A binder at this site on a HIT domain-containing protein from Pseudomonadota had to satisfy several kinds of chemistry at once. The target presented a strand with hydrogen-bonding groups to pair with, flanked by a helix and loops in which hydrophobic side chains lay among lysines and uncharged polar residues.

Target sequence: MFKLHKKLLKTTHSVANLNLCTARLMDNAKFPWLILIPKRKNVKQILDLNKKDQIKLMEEIDYCSRVMKKAFGAFNLNVEKIGNIIPQLHIHIIARKKKDSSWPLSVWVVKGKPYKKTHLSETIKKIQKLI

The starting design, a 94-residue minibinder: MIEEILKRMREKKKKGEHVEVTVFSDEIDLTLASLPDGISFAFRDKEKGKPYNLFLPDTVEEENYSPEAKEAIEIVEEYLKENPEIFEEIREKA

The predicted pose of the binder on its target:
């Protein structure tokens, strides 16, 4: 049975269940930041997915990228697979603006800021309404 | 069944505990996650295909939830009645 990695559970908030992926919001209020996790057991790399699921993953990345752009705007979207610390496959989709906290550098160079109560709920509801 | 789960999650939240309950099976994907002012409800019936990704406010009584939320809760309630082992798994986590 598929299970979310404990560190992903602790650092993110549930947003939606898609066909292949579960979608979660990173707990960093500095950037609108969605994470997609394919609901497949023992998957660490994109190459661990069969071809059908690789196509589904790309379709859901495209879909959620459009949602994030519509919900928050974006000068650019950063779409990233890293996985150096948390091995369970997860794809970052981050809406970037020229005035954000680390432009033009990556989001990883600045310390995160947890969402405050109502800001968290408002952000999640905003994404949910477009999915 | 769902009312009991939601009540447990809200009571834990009052004590400062944030609870997330997930079921990812061959038939459904269900996530119930506490937020400061409500519960995030994410449900997908893999056979029928209609997803529900909703926010259930703490300040709204269940009979006053949106029609979409009531529909989703009813579907999950019937699923849990037919799958008591899944209900127990969710109940233990909540």
């Amino acid at each position: 049975m598929f299970k979310l990695h404990k560190k992903l559970l602790k650092t993110t908030h549930s947003v939606a269940n898609l066909n292949l992926c579960t979608a979660r919001l990173m707990d960093n209020a500095k950037f609108p930041w969605l994470i997609l996790i394919p609901k497949r057991k023992n998957v660490k790399q994109i190459l661990d997915l069969n071809k059908k699921d690789q196509i589904k993953l790309m379709e859901e990345i495209d879909y959620c990228s459009r949602v994030m752009k519509k919900a928050f705007g974006a000068f650019n979207l950063n779409v990233e697979k890293i996985g150096n610390i948390i091995p369970q496959l997860h794809i970052h989709i981050i809406a970037r603006k020229k005035k954000d906290s680390s432009w033009p550098l990556s989001v990883w160079v600045v310390k995160g800021k947890p969402y405050k109560k109502t800001h968290l709920s408002e952000t999640i509801k905003k994404i949910q309404k477009l999915i | 069944m769902i009312e009991e789960i939601l009540k447990r999650m809200r009571e834990k939240k009052k004590k400062g505990e944030h609870v997330e309950v997930t079921v990812f099976s061959d038939e459904i994907d269900l996530t119930l996650a506490s937020l400061p002012d409500g519960i995030s409800f994410a449900f997908r019936d893999k056979e029928k295909g209609k997803p529900y990704n909703l926010f259930l406010p703490d300040t709204v009584e269940e009979e006053n939830y949106s029609p979409e939320a009531k529909e989703a809760i009813e579907i999950v309630e019937e699923y849990l009645k037919e799958n008591p082992e899944i209900f127990e798994e969710i109940r233990e986590k909540a």

All structures and effects here came from computing and comparing modelled interfaces, and none was measured.

The first mutant, F55E in the binder's fourth strand, had lower predicted affinity than the start. Phe55 had rested against target Lys125, and glutamate formed a salt bridge with it instead. Binder Leu35 also lost its helix contacts, so the charge pair apparently did not repay the lost packing.

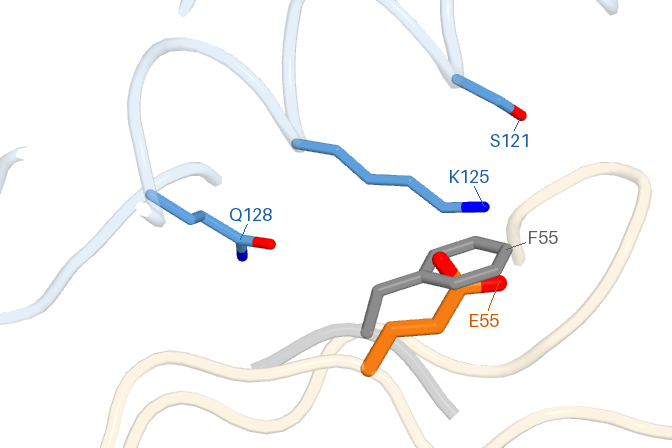
F55E beside target Ser121, Lys125 and Gln128, with the old side chain gray, the new one orange and target residues blue. Only one of the repeated predictions is pictured each time, with dashes for its possible hydrogen bonds; the discussion ignores those that don't recur across predictions.

L30Y, in the second strand, was expected to reduce affinity sharply. Leu30 had only grazed target Asn17, and the mutant could not be placed reliably on the target. So marginal a contact did not explain the loss.

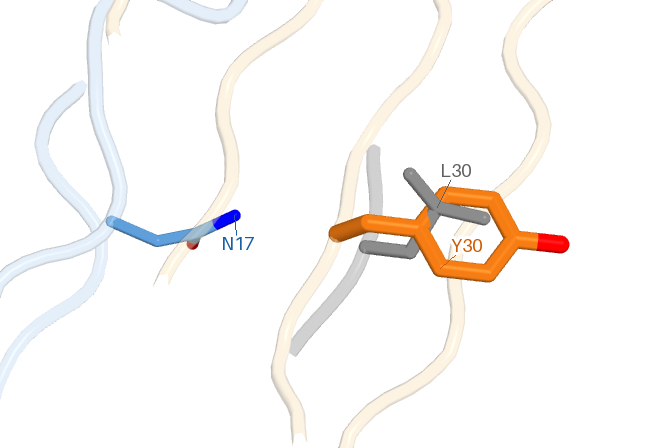
L30Y beside target Asn17.

With L35W, further along that strand, the modelled interface deteriorated severely. Leu35 had nestled against Leu120 and Ile124 of the target helix, whereas the tryptophan mutant had no dependable binding mode. The indole was probably too large for this hydrophobic patch.

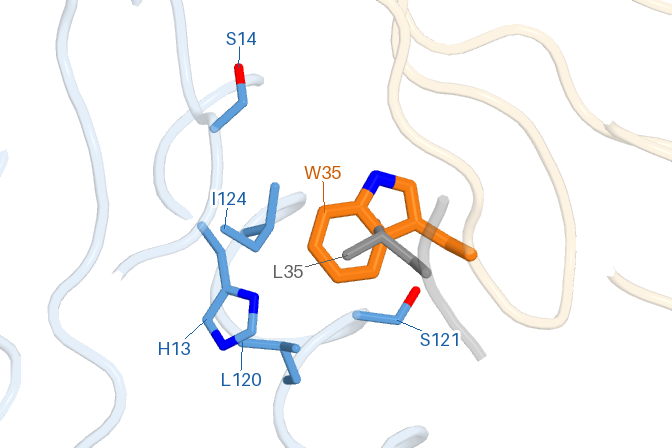
L35W with target His13, Leu120 and Ile124.

E20A, in the first strand, ranked far lower. It removed a salt bridge to target Arg24 and left the binder's placement uncertain, suggesting that this charge pair helped to orient it.

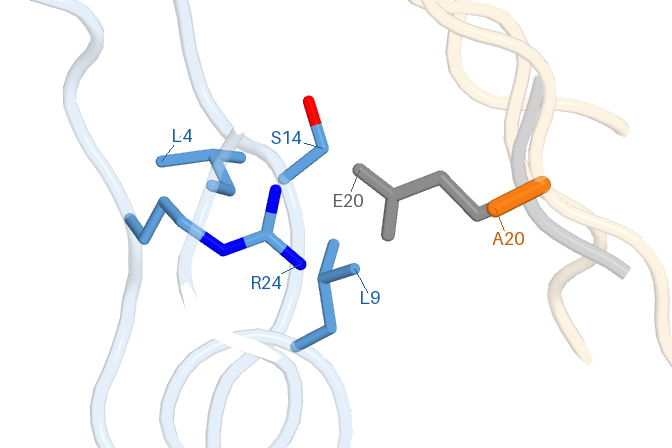
E20A with target Leu9, Ser14 and Arg24.

Together, L35F and R44Q were predicted to be harmless but no help, and the starting sequence remained the working design. Phe35 kept both helix contacts and reached target His13, while Gln44, in the third strand, held target Asn19 but gave up Leu18. A phenyl ring seemed to fit at position 35, although the two changes could have offset each other.

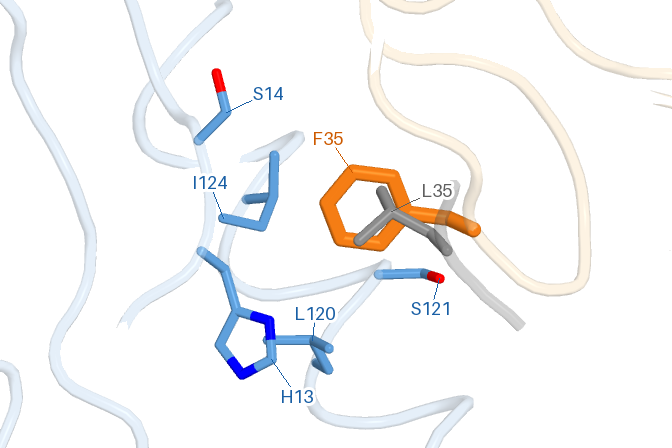
L35F with target His13, Leu120 and Ile124.

Predicted affinity was lower for A42I with F55W. Alanine at position 42, in the third strand, had touched target Ala16 and Asn17, and isoleucine added Ser14 and Val15. Trp55 stayed on target Lys125. Binder Ser40, however, lost its hydrogen bonds to target Ser14 and Gln128, perhaps because extra bulk at either position shifted the sheet.

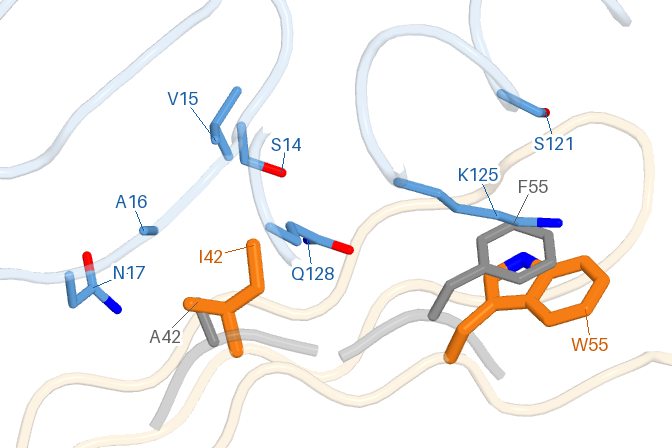
A42I and F55W with target Ser14 to Asn17, Lys125 and Gln128.

L35M was predicted to be harmful. Methionine kept target Ile124 but exchanged Leu120 for Ser121, and its flexible, unbranched chain may have covered the hydrophobic patch less well than leucine.

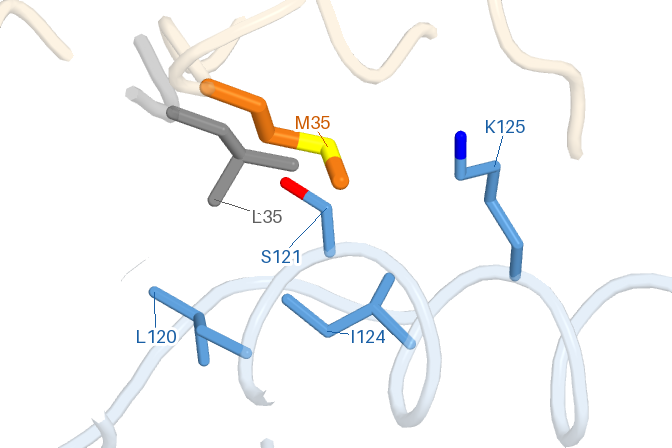
L35M with target Leu120, Ser121 and Ile124.

The mutant combining F24Y and S40Y ranked much lower. Phe24, in the first strand, had lain against target Phe2, Leu4 and Lys39, and Ser40, in the third, had hydrogen-bonded to target Gln128 and the Ser14 backbone. No trustworthy complex emerged, and either the new hydroxyl at 24 or the large ring at 40 could have been responsible.

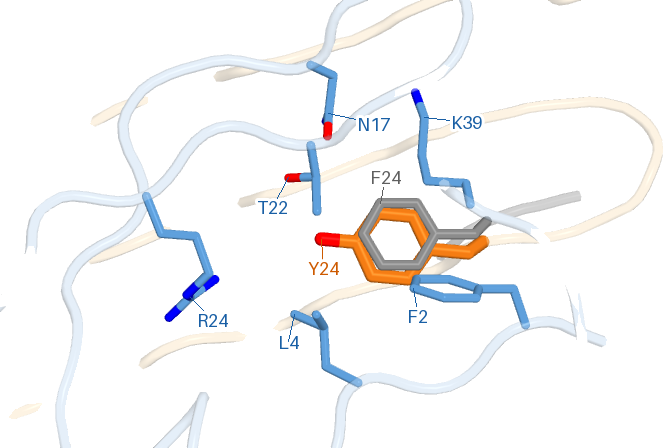
F24Y with target Phe2, Leu4 and Lys39.

T22N, in the first strand, was expected to enhance affinity and entered the working design. The binder's threonine had made no consistent contact, and asparagine only brushed target Leu4 and Leu9, while binder Ser40 lost its bond to target Ser14. These contacts offered no clear reason for the gain.

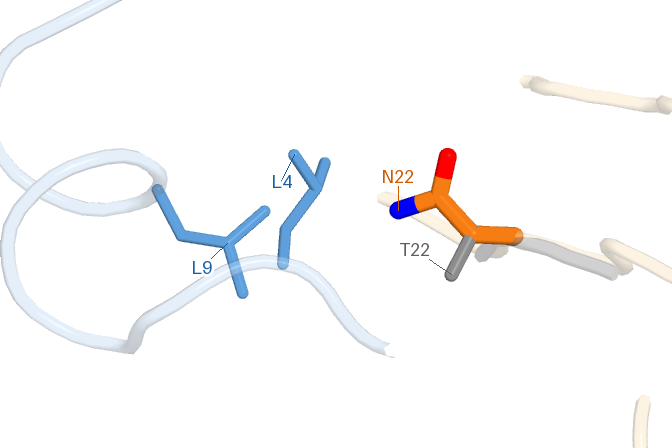
T22N beside target Leu4 and Leu9.

Pairing the reversion N22T with A42Y made the modelled interface deteriorate greatly. Position 22 lost its light contacts. Tyr42 kept the backbone bond to target Asn17 and added hydrogen bonds to Gln128 and the Val15 backbone, but binder Leu35 came away from target Leu120 and Ile124. The ring may have wedged the surfaces apart, though its effect could not be separated from the reversion.

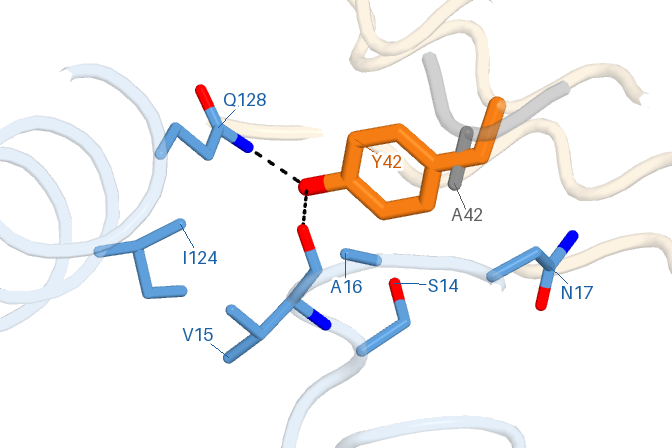
A42Y with target Val15, Asn17, Ile124 and Gln128.

P36E, in the loop after the second strand, gave higher predicted affinity and was kept. Proline had simply leaned on target Lys117. Glutamate retained that contact and hydrogen-bonded to both the backbone and side chain of target Thr118, which plausibly outweighed the loss of contact between binder Leu35 and target Leu120.

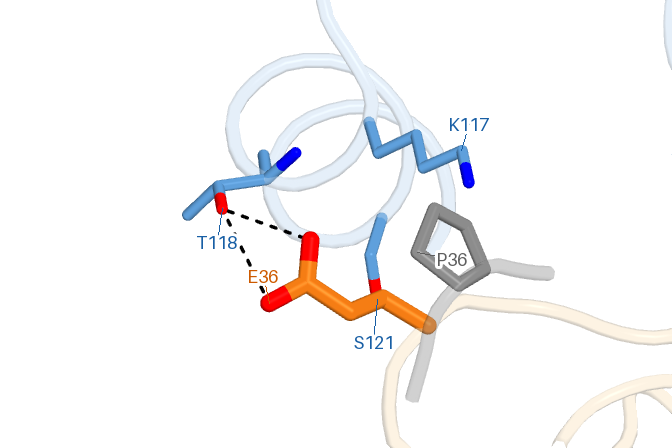
P36E with target Lys117, Thr118 and Ser121.

D29K with L30M, both in the second strand, was predicted to be very harmful. Asp29 had touched target Asn17 and formed a salt bridge with Lys39, and the mutant found no well-defined position. Setting lysine opposite lysine was a likely cause, but position 30 had also been sensitive on its own.

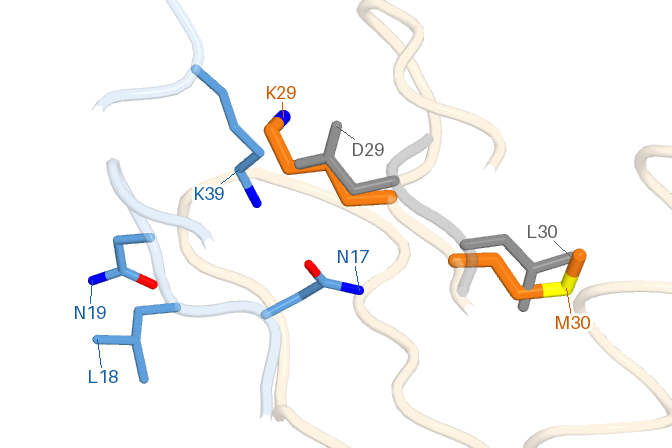
D29K and L30M with target Asn17, Asn19 and Lys39.

Predicted affinity was far lower with N22W and F24T. Thr24 no longer engaged target Phe2, Leu4 or Lys39, and Trp22 merely skimmed target Phe2, Leu4 and Leu9. An aromatic ring two positions along the strand apparently could not stand in for Phe24.

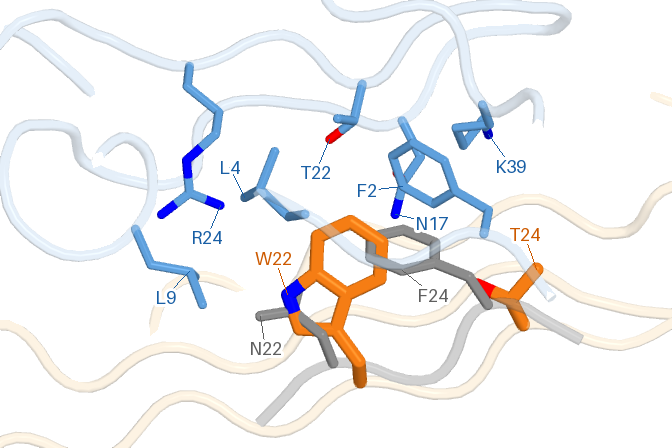
F24T and N22W with target Phe2, Leu4, Leu9 and Lys39.

With A33E and R44Y the modelled interface improved greatly, and both changes joined the working design. Ala33, in the second strand, had scarcely reached target Ser14, whereas glutamate hydrogen-bonded to that residue's backbone and to target His13. Arg44 had touched target Asn19 with its positive charge close to Lys39, and tyrosine lay across target Asn17, Leu18 and Asn19. Binder Leu35 also regained target Leu120. New hydrogen bonds, broader packing and relief of repulsion may all have contributed, since neither change was tried alone.

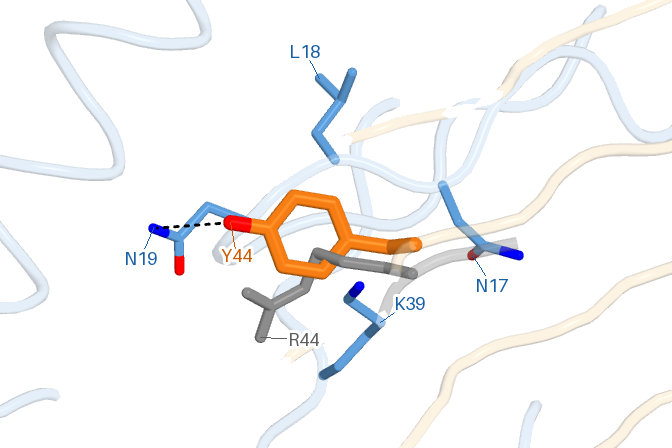
R44Y with target Asn17, Leu18, Asn19 and Lys39.

D29W with N53Y was expected to reduce affinity severely. The changes removed the salt bridge from Asp29 to target Lys39 and the amide of Asn53, in the fourth strand, which had sat on target Ala16 and bonded to the Asn17 backbone. The mutant's placement was unreliable, leaving lost polar contacts and added bulk both possible causes.

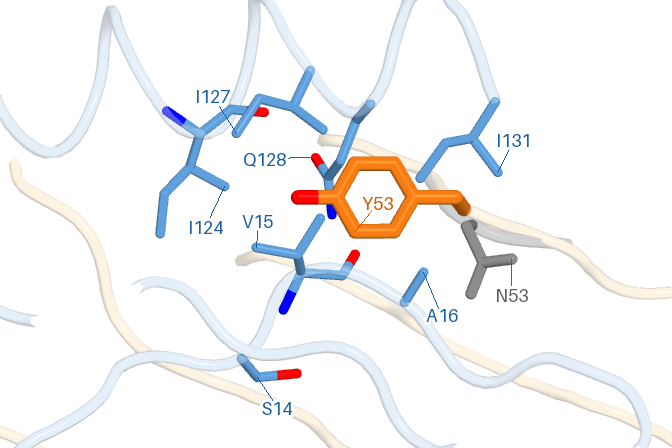
N53Y, laid onto the earlier design's pose, with target Val15, Ala16, Gln128 and Ile131.

The mutant carrying T31H and E36Y ranked far lower than the working design. In the second strand, His31 traded threonine's hydrogen bond to target Asn17 for one to Arg24. Tyr36 still touched target Lys117 and Thr118 but made no hydrogen bonds there. Packing survived at both positions, which pointed to the altered hydrogen bonding.

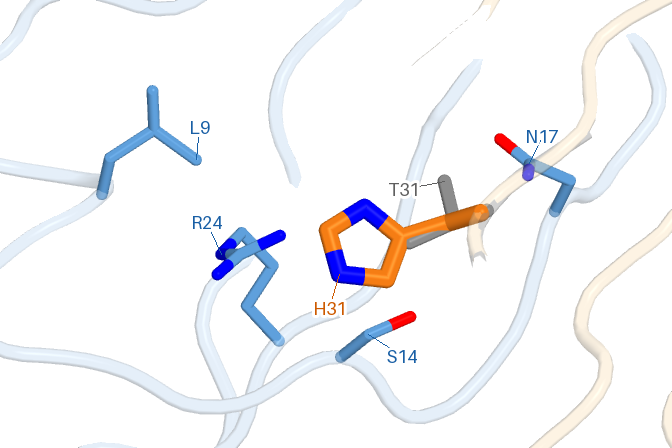
T31H with target Ser14, Asn17 and Arg24.

E20V with E36D gave lower predicted affinity. Val20 lost the salt bridge to target Arg24 and hardly met Leu9, and Asp36 kept target Lys117 but seemed too short to reach Thr118. Binder Glu33 took up a salt bridge with target Arg24, possibly explaining why this loss was milder than that of E20A.

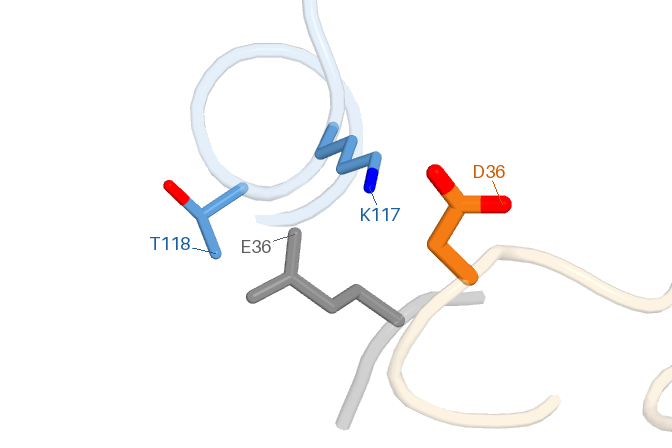
E36D beside target Lys117 and Thr118.

L35P was predicted to be highly harmful. Leucine had covered target Leu120, Ser121 and Ile124, and proline retained only a glancing contact with Ser121. Neighbouring binder Glu36 lost its hold on target Thr118 too, suggesting that proline distorted the end of the strand as well as removing hydrophobic surface.

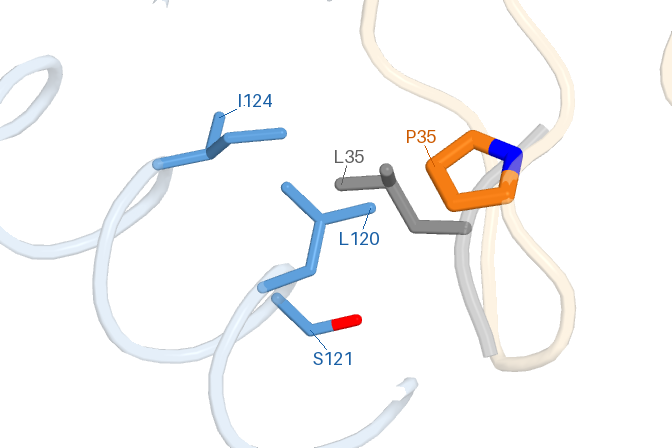
L35P with target Leu120, Ser121 and Ile124.

The best design overall carried T22N, A33E, P36E and R44Y. It ranked far higher than the start, and its interface was predicted with confidence.

Final sequence: MIEEILKRMREKKKKGEHVEVNVFSDEIDLTLESLEDGISFAFYDKEKGKPYNLFLPDTVEEENYSPEAKEAIEIVEEYLKENPEIFEEIREKA

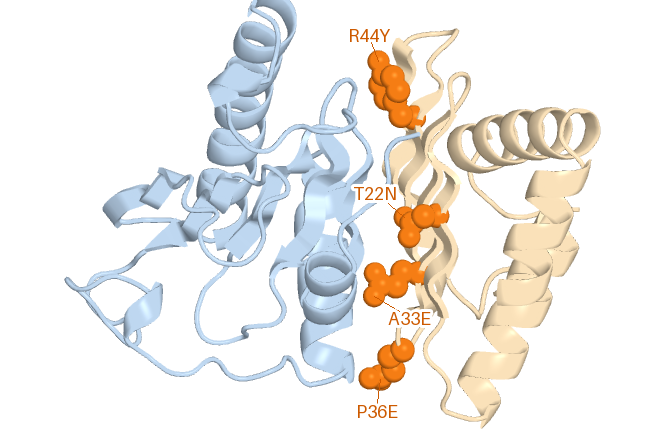
The final complex, with the target pale blue, the binder pale orange and side chains that differ from the start as orange spheres.

The predictions favored a binder with two hydrophobic anchors: Phe24 against target Phe2 and Leu4, and Leu35, or possibly phenylalanine, against target Leu120 and Ile124. Around them they favored acidic side chains, with Glu20 and Asp29 facing target Arg24 and Lys39, and Glu36 long enough to hydrogen-bond to target Thr118. Glu33 at target His13 and Tyr44 across target Asn17 to Asn19 were favored as a pair. Asparagine was preferred to threonine at binder position 22, and phenylalanine to glutamate at 55.

The changes to avoid were tryptophan, methionine or proline at 35, tyrosine at 30 and alanine at 20. On the weaker evidence of paired changes, the predictions also disfavored a positive charge at 29 and larger side chains at 31, 40, 42 and 53, where compact residues let the binder's sheet lie close to the target strand and hydrogen-bond to it.